Q: The target is the NERD domain-containing protein from Roseburia intestinalis: MTKEAIEKLPEVMQSMTATLKHCSKDDASSDYMTESRLLAVNFDRFSKYYCQVVKIAQQPKTNDALYCTEDGKWYFVEFKNGSIKKDEIYWKIYDSLIMLIEAGMIPDYQFSRENISYILVYNKEKIMQEKQIKVNSAKNQIHRHIEQKQEKLFCLFELEKLQGYILDETNTYTKEQFEQLFVKKFEKLEGTDRK

The starting nanobody is: QVQLQESGGGLVQAGGSLRLSCAASGTLSGIFLMGWYRQAPGKERELVAGILNGVRLKYADSVKSRFTISRDNAKNTVYLQMNSLKPEDTAVYYCAAIRLGRELIAYWGQGTQVTVSS

The two are predicted to dock like this:
């Protein structure tokens, strides 16, 4: 986020920024899903304070980061370094939207439908480890090709069903796709691209 | 800094009404919650009603439909209209302004006693 984009956020979020690298930390492995220094809102930090203020029994399960553009487009960013459960992904999206509405940060789901996009960043190598493929025939090579196409559809986790419903766009990126399609794009737009 | 000046507490019979007022002054930018907490003897302070981010109203379940929070932005004053009061509403009511940032900072009024007799 640029300084100008930060200034357009709800005032309470303007002091809750961190780098995408910081938001991408996997506590279990201490790995980072990105090295990007792009600033984003630390969504987990806001959720913790919100819970303390309103005294709710269970902290909302939010996405990791909120990235906003100068033209008012918002991106929920979720980092998953391990196994991915569809129900957990949807739960975090719903809790993030419910919390933002209940906290008065966005007015309603029309705002999210028009202005909020979702990005899931996953570790392809760990997903491939869960799918044991024995390469002992041409049949297995054909099965991997079909599975790769089905995996691309499966890696979307049917998230396209949320487009035009409660979100604008939904995308599922590998770490490498996130680097090329999001990080480098916005570093260039912000004039902070690494050389 | 934020300064909060409360008024409107007192003694009332069950089923009665009171209106609390809280005038706010100082640096009000970055305030996430403006509202009312209460504390009964031997209990923790609890949120009664709040205005979140200047737009969203939040109520404790125990006071929903009986209490109404409102704000006069020109006067930076928050009101709590308390109707159909019950003995269990007896507490010290505190006006609060809560800033969220690198840390949670809460500003409190002096407190006003509300006593509801049977």
């Amino acid at each position: 986020m640029t300084k100008e984009a930060i200034e357009k956020l709800p005032e309470v979020m303007q002091s809750m920024t961190a780098t995408l690298k910081h938001c991408s930390k996997d506590d279990a492995s201490s790995d980072y899903m990105t090295e990007s220094r792009l600033l984003a809102v630390n969504f987990d930090r806001f959720s913790k304070y919100y819970c303390q203020v309103v005294k709710i029994a269970q902290q909302p399960k939010t996405n990791d980061a909120l990235y906003c553009t100068e033209d008012g487009k918002w991106y929920f960013v979720e980092f998953k370094n391990g196994s991915i459960k569809k129900d957990e992904i949807y739960w975090k999206i719903y809790d993030s939207l419910i919390m933002l509405i209940e906290a008065g940060m966005i007015p309603d789901y029309q705002f999210s439908r028009e202005n909020i996009s979702y990005i899931l960043v996953y570790n392809k190598e760990k997903i491939m480890q869960e799918k044991q493929i024995k390469v002992n025939s041409a049949k297995n090579q054909i099965h991997r090709h079909i599975e790769q196409k089905q995996e691309k559809l499966f890696c979307l986790f049917e998230l396209e069903k949320l487009q035009g419903y409660i979100l604008d766009e939904t995308n599922t990126y590998t770490k490498e796709q996130f680097e090329q399609l999001f990080v480098k794009k916005f570093e260039k737009l912000e004039g902070t691209d690494r050389k | 800094q934020v300064q909060l000046q409360e008024s409107g507490g007192g003694l009332v019979q069950a089923g009665g009404s009171l209106r609390l007022s809280c005038a706010a002054s100082g640096t009000l930018s970055g305030i996430f919650l403006m509202g009312w907490y209460r504390q009964a003897p031997g209990k923790e302070r609890e949120l009664v009603a709040g205005i979140l981010n200047g737009v969203r109203l939040k109520y404790a379940d125990s006071v929903k439909s009986r209490f109404t929070i409102s704000r006069d932005n020109a006067k930076n004053t928050v009101y709590l209209q308390m109707n159909s009061l019950k003995p269990e509403d007896t507490a010290v009511y505190y006006c609060a302004a809560i800033r969220l940032g690198r840390e949670l900072i809460a500003y409190w009024g002096q407190g006003t006693q509300v006593t509801v007799s049977s």

A: All structures and outcomes here are computer predictions, and none is an experimental measurement.

Q: Numbering each chain sequentially, what does p.Val55Asn + p.Leu104Trp do to the nanobody?

A: It is predicted to weaken binding greatly. In CDR2, Val55 rests against target Gly104, which the polar Asn hardly reaches. In CDR3, Trp keeps Leu's contact with target Tyr49, adds Val53 and hydrogen-bonds to Gln52. However, binder Arg56 loses its salt bridge to target Glu102, so the CDR2 losses may outweigh those gains.

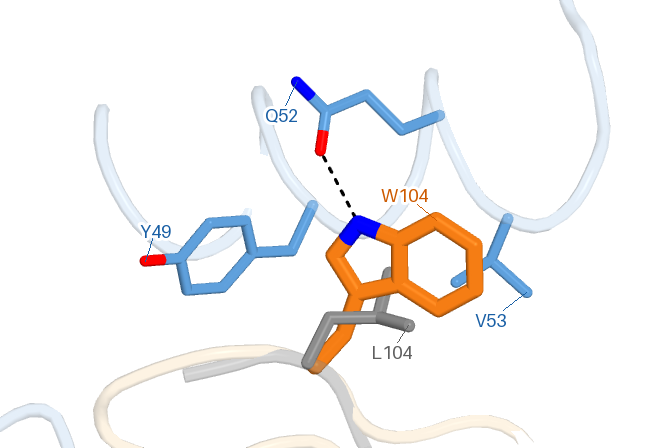
p.Leu104Trp beside target Tyr49, Gln52 and Val53, with the old side chain gray, the new one orange and target residues blue. Only one of the repeated predictions is pictured each time, with dashes for its possible hydrogen bonds; the discussion ignores those that don't recur across predictions.

Q: What about p.Gly30Asn + p.Leu52Phe?

A: It ranks far worse than the start, still the running best. Originally, CDR1's Gly30 makes a backbone hydrogen bond to target Glu11, and CDR2's Leu52 touches target Ala103. The variant cannot be placed reliably, so its contacts are unknown. The larger Phe ring may crowd that spot.

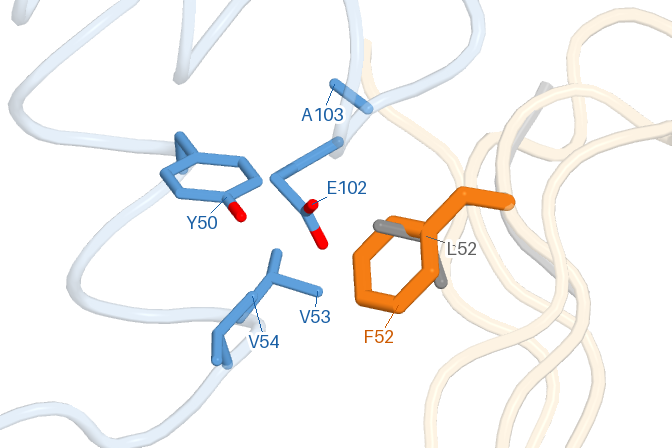
p.Leu52Phe near target Tyr50, Val54 and Ala103.

Q: And p.Gly30Arg + p.Arg56Leu?

A: The modelled interface deteriorates sharply, leaving no dependable pose. Leu cannot reproduce Arg56's salt bridge to target Glu102, and Arg30 adds bulk at the backbone contact with target Glu11. Either could be responsible.

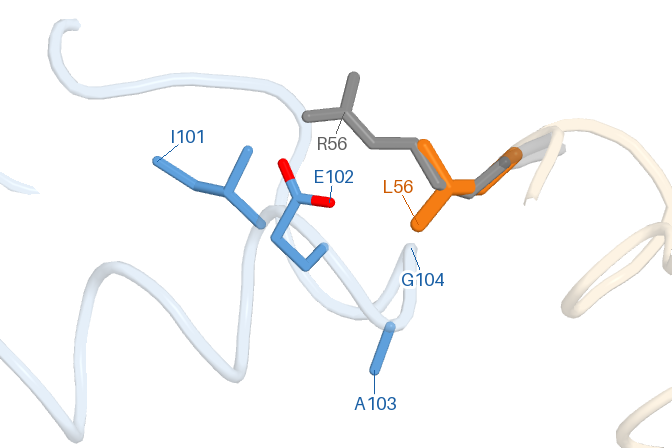
p.Arg56Leu overlaid on the earlier pose, near target Glu102 and Gly104.

Q: How does p.Arg56Tyr + p.Gly101Glu fare?

A: It ranks much worse, and its placement is uncertain. Tyr removes the charge that pairs with target Glu102. CDR3's Gly101 hydrogen-bonds through its backbone to target Arg45, and Glu may restrict that loop's shape despite offering a complementary charge.

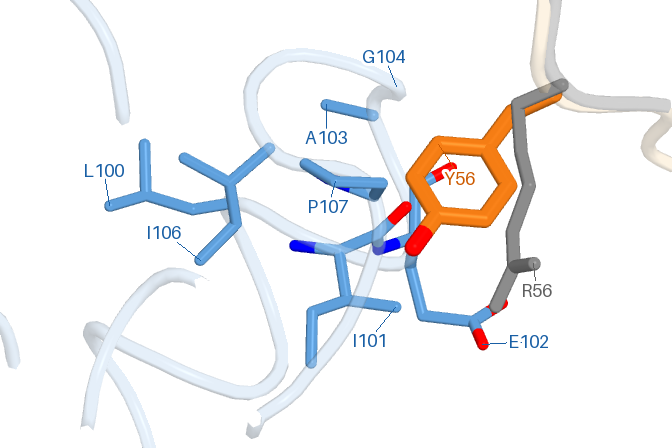
p.Arg56Tyr overlaid on the earlier pose, near target Ile101, Glu102 and Gly104.

Q: What happens with p.Ser29Ala + p.Leu104Thr?

A: Predicted binding weakens greatly, with no convincing arrangement of the complex. CDR1's Ser29 only grazes target Glu11, while Leu104 lies against target Tyr49. The smaller, more polar Thr may cover that ring poorly, though losing Ser's hydroxyl could also affect CDR1.

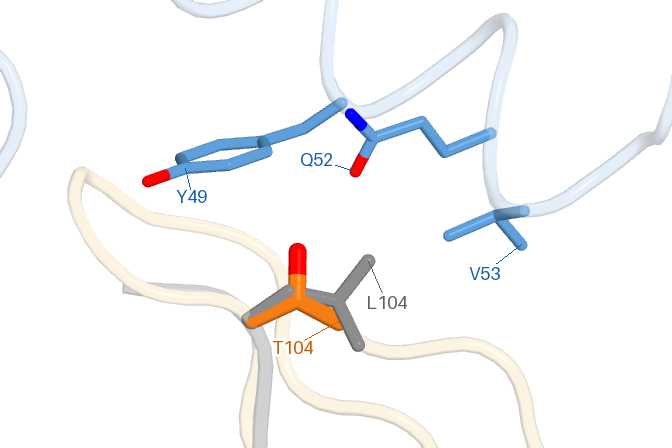
p.Leu104Thr overlaid on the earlier pose, beside target Tyr49, Gln52 and Val53.

Q: And p.Gly30Tyr + p.Ile98Thr?

A: The ranking is far worse, and the pose is unresolved. CDR3's Ile98 sits against target Val53, a hydrophobic pairing that Thr would probably serve less well. Tyr also puts a large ring where Gly30 approaches target Glu11.

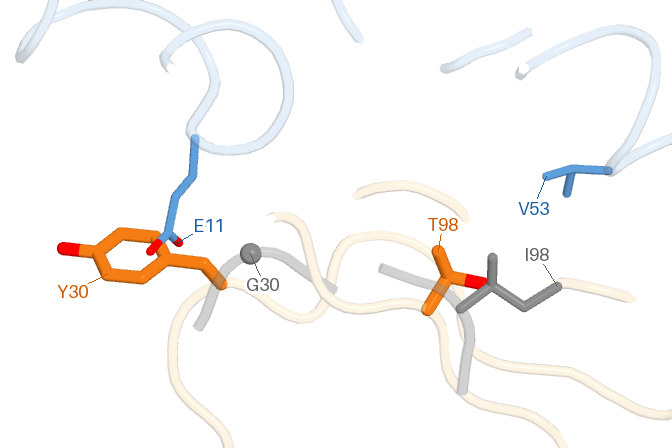
p.Gly30Tyr + p.Ile98Thr overlaid on the earlier pose, with target Glu11 and Val53.

Q: What comes of p.Asn53Gly + p.Arg56Asp, both in CDR2?

A: The modelled interface deteriorates severely, and no trustworthy pose remains. Asn53 hydrogen-bonds to the backbone of target Gly104 and touches Met105, and Gly has no side chain to offer there. Asp56 would face target Glu102 with a like charge, plausibly turning attraction into repulsion.

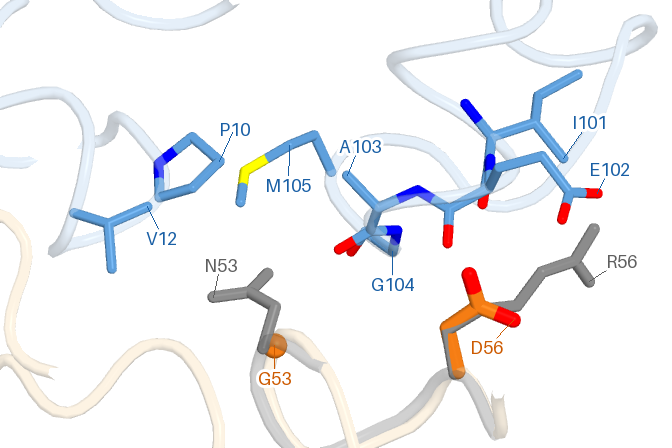
p.Asn53Gly + p.Arg56Asp overlaid on the earlier pose, near target Glu102, Gly104 and Met105.

Q: How about p.Leu52Ile + p.Leu104Gln?

A: This round ranks far below the start, without a reliable placement. Ile branches closer to the backbone than Leu, which may alter the fit against target Ala103. Gln brings a polar amide to the hydrophobic contact with target Tyr49. Their effects cannot be separated.

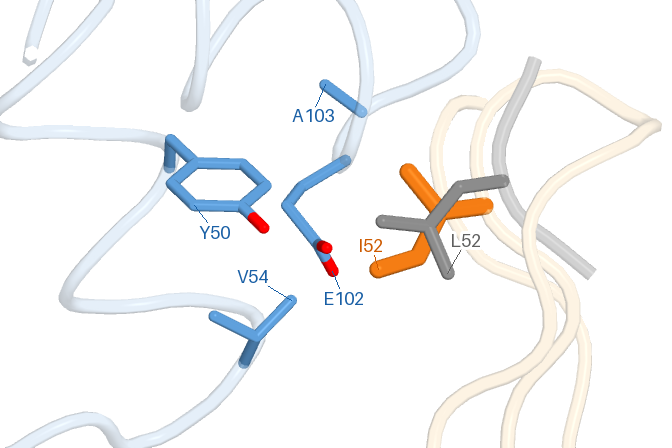
p.Leu52Ile near target Tyr50, Val54 and Ala103.

Q: What does p.Lys58Arg + p.Leu104Ile do?

A: It is predicted to strengthen binding and becomes the running best. In CDR2, Arg58 keeps Lys's charge and its contact with target Val54. Ile104 touches target Gln52 and Val53 as well as Tyr49, although binder Arg102 loses its backbone hydrogen bond to target Arg45. Trp reaches the same residues in a much poorer variant, so compact hydrophobic packing may matter more than reach. Arg58 could contribute too.

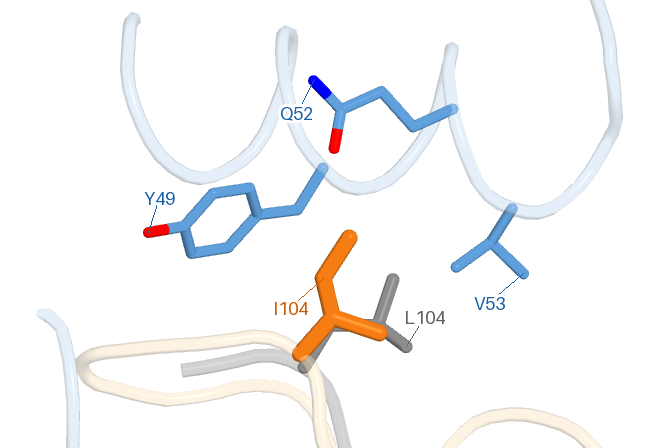
p.Leu104Ile beside target Tyr49, Gln52 and Val53.

Q: On that design, what about p.Phe32Leu + p.Met34Glu in CDR1?

A: The modelled interface improves, and both mutations carry forward. Phe32 contacts target Val12, Phe46, Tyr50, Ala103 and Met105. The smaller Leu keeps Val12 and Tyr50, gives up the rest and picks up Val53. Neither Met34 nor Glu34 touches the target consistently.

Elsewhere, binder Arg56 trades its salt bridge for a hydrogen bond to the backbone of target Ile101, and binder Arg102 regains its bond to target Arg45. Binder Leu47 and Leu52 lose contact with target Val54. These mixed changes do not clearly explain the gain.

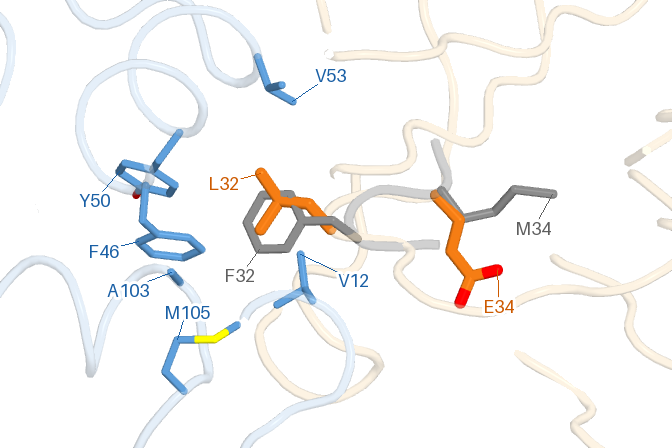
p.Phe32Leu + p.Met34Glu with target Val12, Phe46, Tyr50 and Val53.

Q: And p.Leu33Ile + p.Gly101Leu?

A: It ranks far worse than the running best, with an uncertain pose. CDR1's Leu33 leans on target Val53, and Ile's different branching may disturb that fit. Leu101 adds hydrophobic bulk where Gly's backbone bonds to target Arg45, possibly crowding the loop.

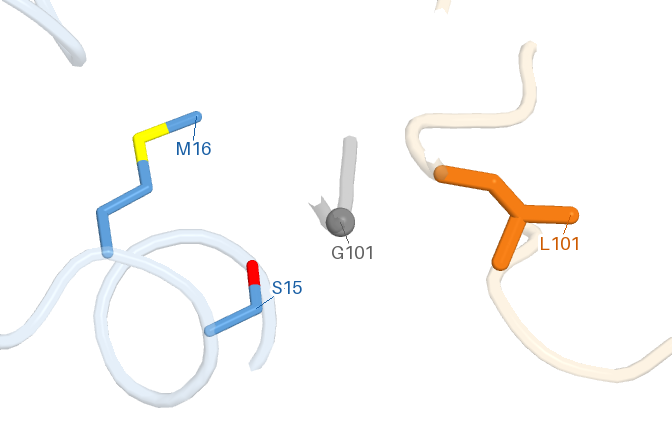
p.Gly101Leu near target Ser15 and Met16.

Q: What is the effect of p.Leu100Arg + p.Arg102Ile in CDR3?

A: Binding is predicted to weaken greatly, and the nanobody finds no clear position. Leu100 nestles against target Val12, Phe46 and Tyr49, with a backbone hydrogen bond to Ser15. Charged Arg probably suits that hydrophobic patch poorly. Ile102 might also disturb the backbone hydrogen bonds that Arg102 makes with target Arg45 and Tyr49.

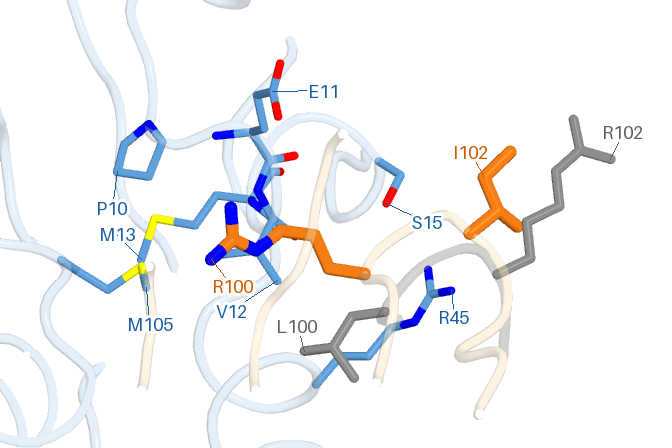
p.Leu100Arg + p.Arg102Ile overlaid on the earlier pose, near target Val12, Ser15 and Arg45.

Q: How does p.Gly30Asn + p.Gly101Asp fare?

A: It ranks better and takes over as the running best. Gly30 by now only brushes target Glu11 and Val12, whereas Asn settles against Glu11 and restores the backbone hydrogen bond. Asp101 gives up Gly's bond to target Arg45 and just skims Ser15.

Binder Tyr37, Leu47 and Leu52 gain contact with target Lys55, Val54 and Tyr50, respectively. Binder Arg56 leaves target Ile101, and binder Arg102 loses its bond to target Tyr49. Asn30 also appears in the much poorer second round, so its value may depend on the accompanying residues.

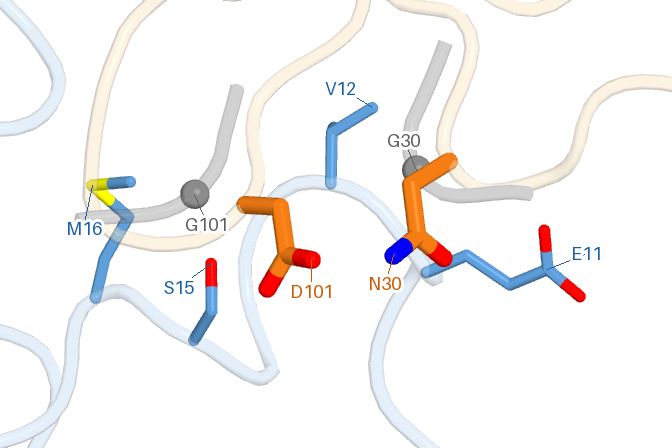
p.Gly30Asn + p.Gly101Asp with target Glu11, Val12, Ser15 and Met16.

Q: From there, what about p.Asn30Lys + p.Arg58Gly?

A: The modelled interface deteriorates greatly, with no credible pose. Gly removes the side chain that lies against target Val54. Lys could in principle pair with target Glu11, but may not fit there as the shorter Asn does.

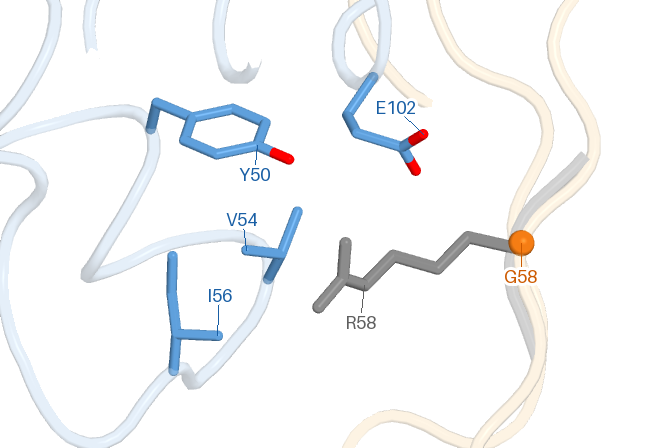
p.Arg58Gly overlaid on the earlier pose, near target Tyr50, Val54 and Glu102.

Q: And p.Arg58Thr + p.Arg102Asp?

A: It ranks far worse and cannot be positioned with confidence. Thr may be too short to replace Arg58 against target Val54. Arg102's hydrogen bonds to target Ser15 and Arg45 involve backbone, so reversing its charge may act indirectly, through the loop's shape.

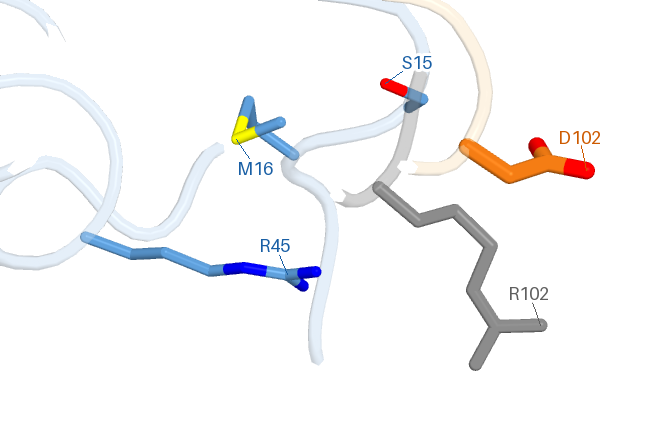
p.Arg102Asp overlaid on the earlier pose, near target Ser15, Met16 and Arg45.

Q: What does p.Arg56Lys + p.Leu100Arg do?

A: It is predicted to weaken binding sharply, leaving the pose in doubt. Arg56 now rests only on target Gly104, and Lys preserves its charge. The likelier cause is Arg100, which again puts a charge at target Val12, Phe46 and Tyr49.

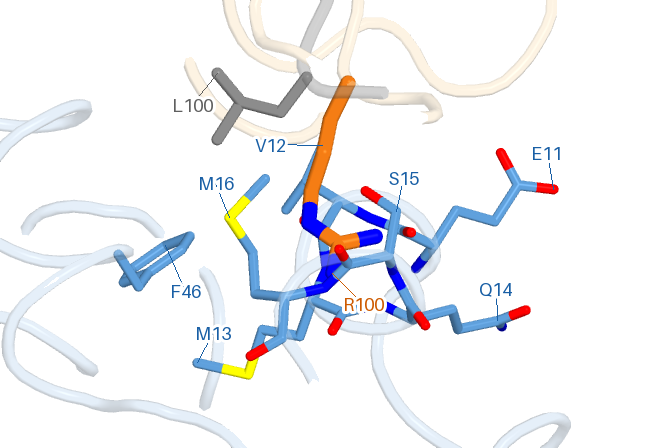
p.Leu100Arg overlaid on the earlier pose, near target Val12, Ser15 and Phe46.

Q: And p.Leu33Glu + p.Leu100Arg?

A: The ranking is much worse, again without a dependable pose. Both mutations replace hydrophobic contacts with charges, Glu33 at target Val53 and Arg100 at target Val12, Phe46 and Tyr49. Every variant with Arg100 fares poorly, though it never appears alone.

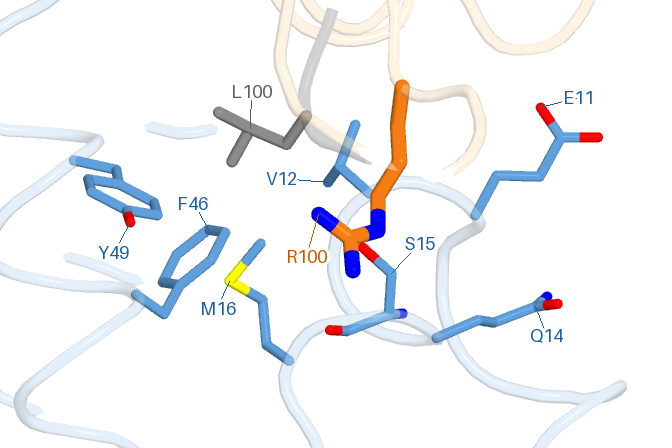
p.Leu100Arg overlaid on the earlier pose, near target Val12, Phe46 and Tyr49.

Q: Which design is best overall?

A: The one carrying p.Gly30Asn + p.Phe32Leu + p.Met34Glu + p.Lys58Arg + p.Gly101Asp + p.Leu104Ile. It ranks far better than the start, and its interface is predicted with confidence.

Its sequence is: QVQLQESGGGLVQAGGSLRLSCAASGTLSNILLEGWYRQAPGKERELVAGILNGVRLRYADSVKSRFTISRDNAKNTVYLQMNSLKPEDTAVYYCAAIRLDREIIAYWGQGTQVTVSS

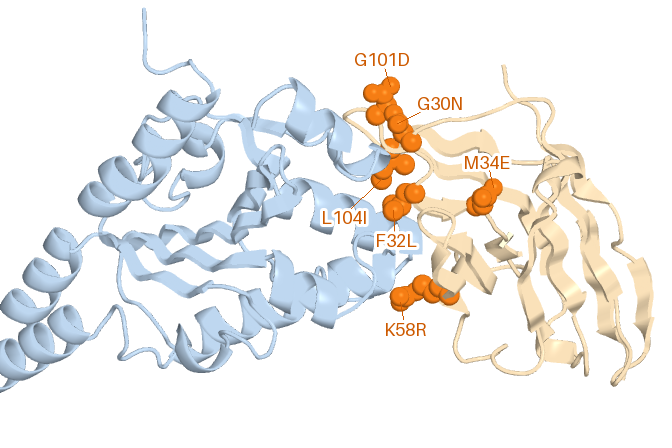
The final complex, with the target pale blue, the binder pale orange and side chains that differ from the start as orange spheres.

Q: What does this target want from a binder?

A: The predictions favor medium-sized hydrophobic side chains against its helices. Binder Leu32, Leu33, Ile98 and Ile104 gather around target Val53, with Ile104 also reaching Tyr49 and Gln52. Binder Leu100 covers target Val12, Phe46 and Tyr49. Target Val54 is met by binder Leu47, Leu52 and the long side chain of Arg58.

Hydrogen bonds involving backbone complete the interface: binder Asn30 to target Glu11, framework Tyr37 to target Val53, binder Asn53 to target Gly104, and binder Arg102 to target Ser15 and Arg45. Binder Val55 and Arg56 also rest on target Gly104. Every variant replacing Arg56 ranks worse, yet its original salt bridge appears dispensable.

In the binder, the predictions disfavor charges at 33 and 100, polar residues at 98 and 104, short side chains at 58, and large ones at 30. Even swapping Leu for Ile at 33 or 52 accompanies a large loss. Because the mutations all come in pairs, each single-position preference remains an inference.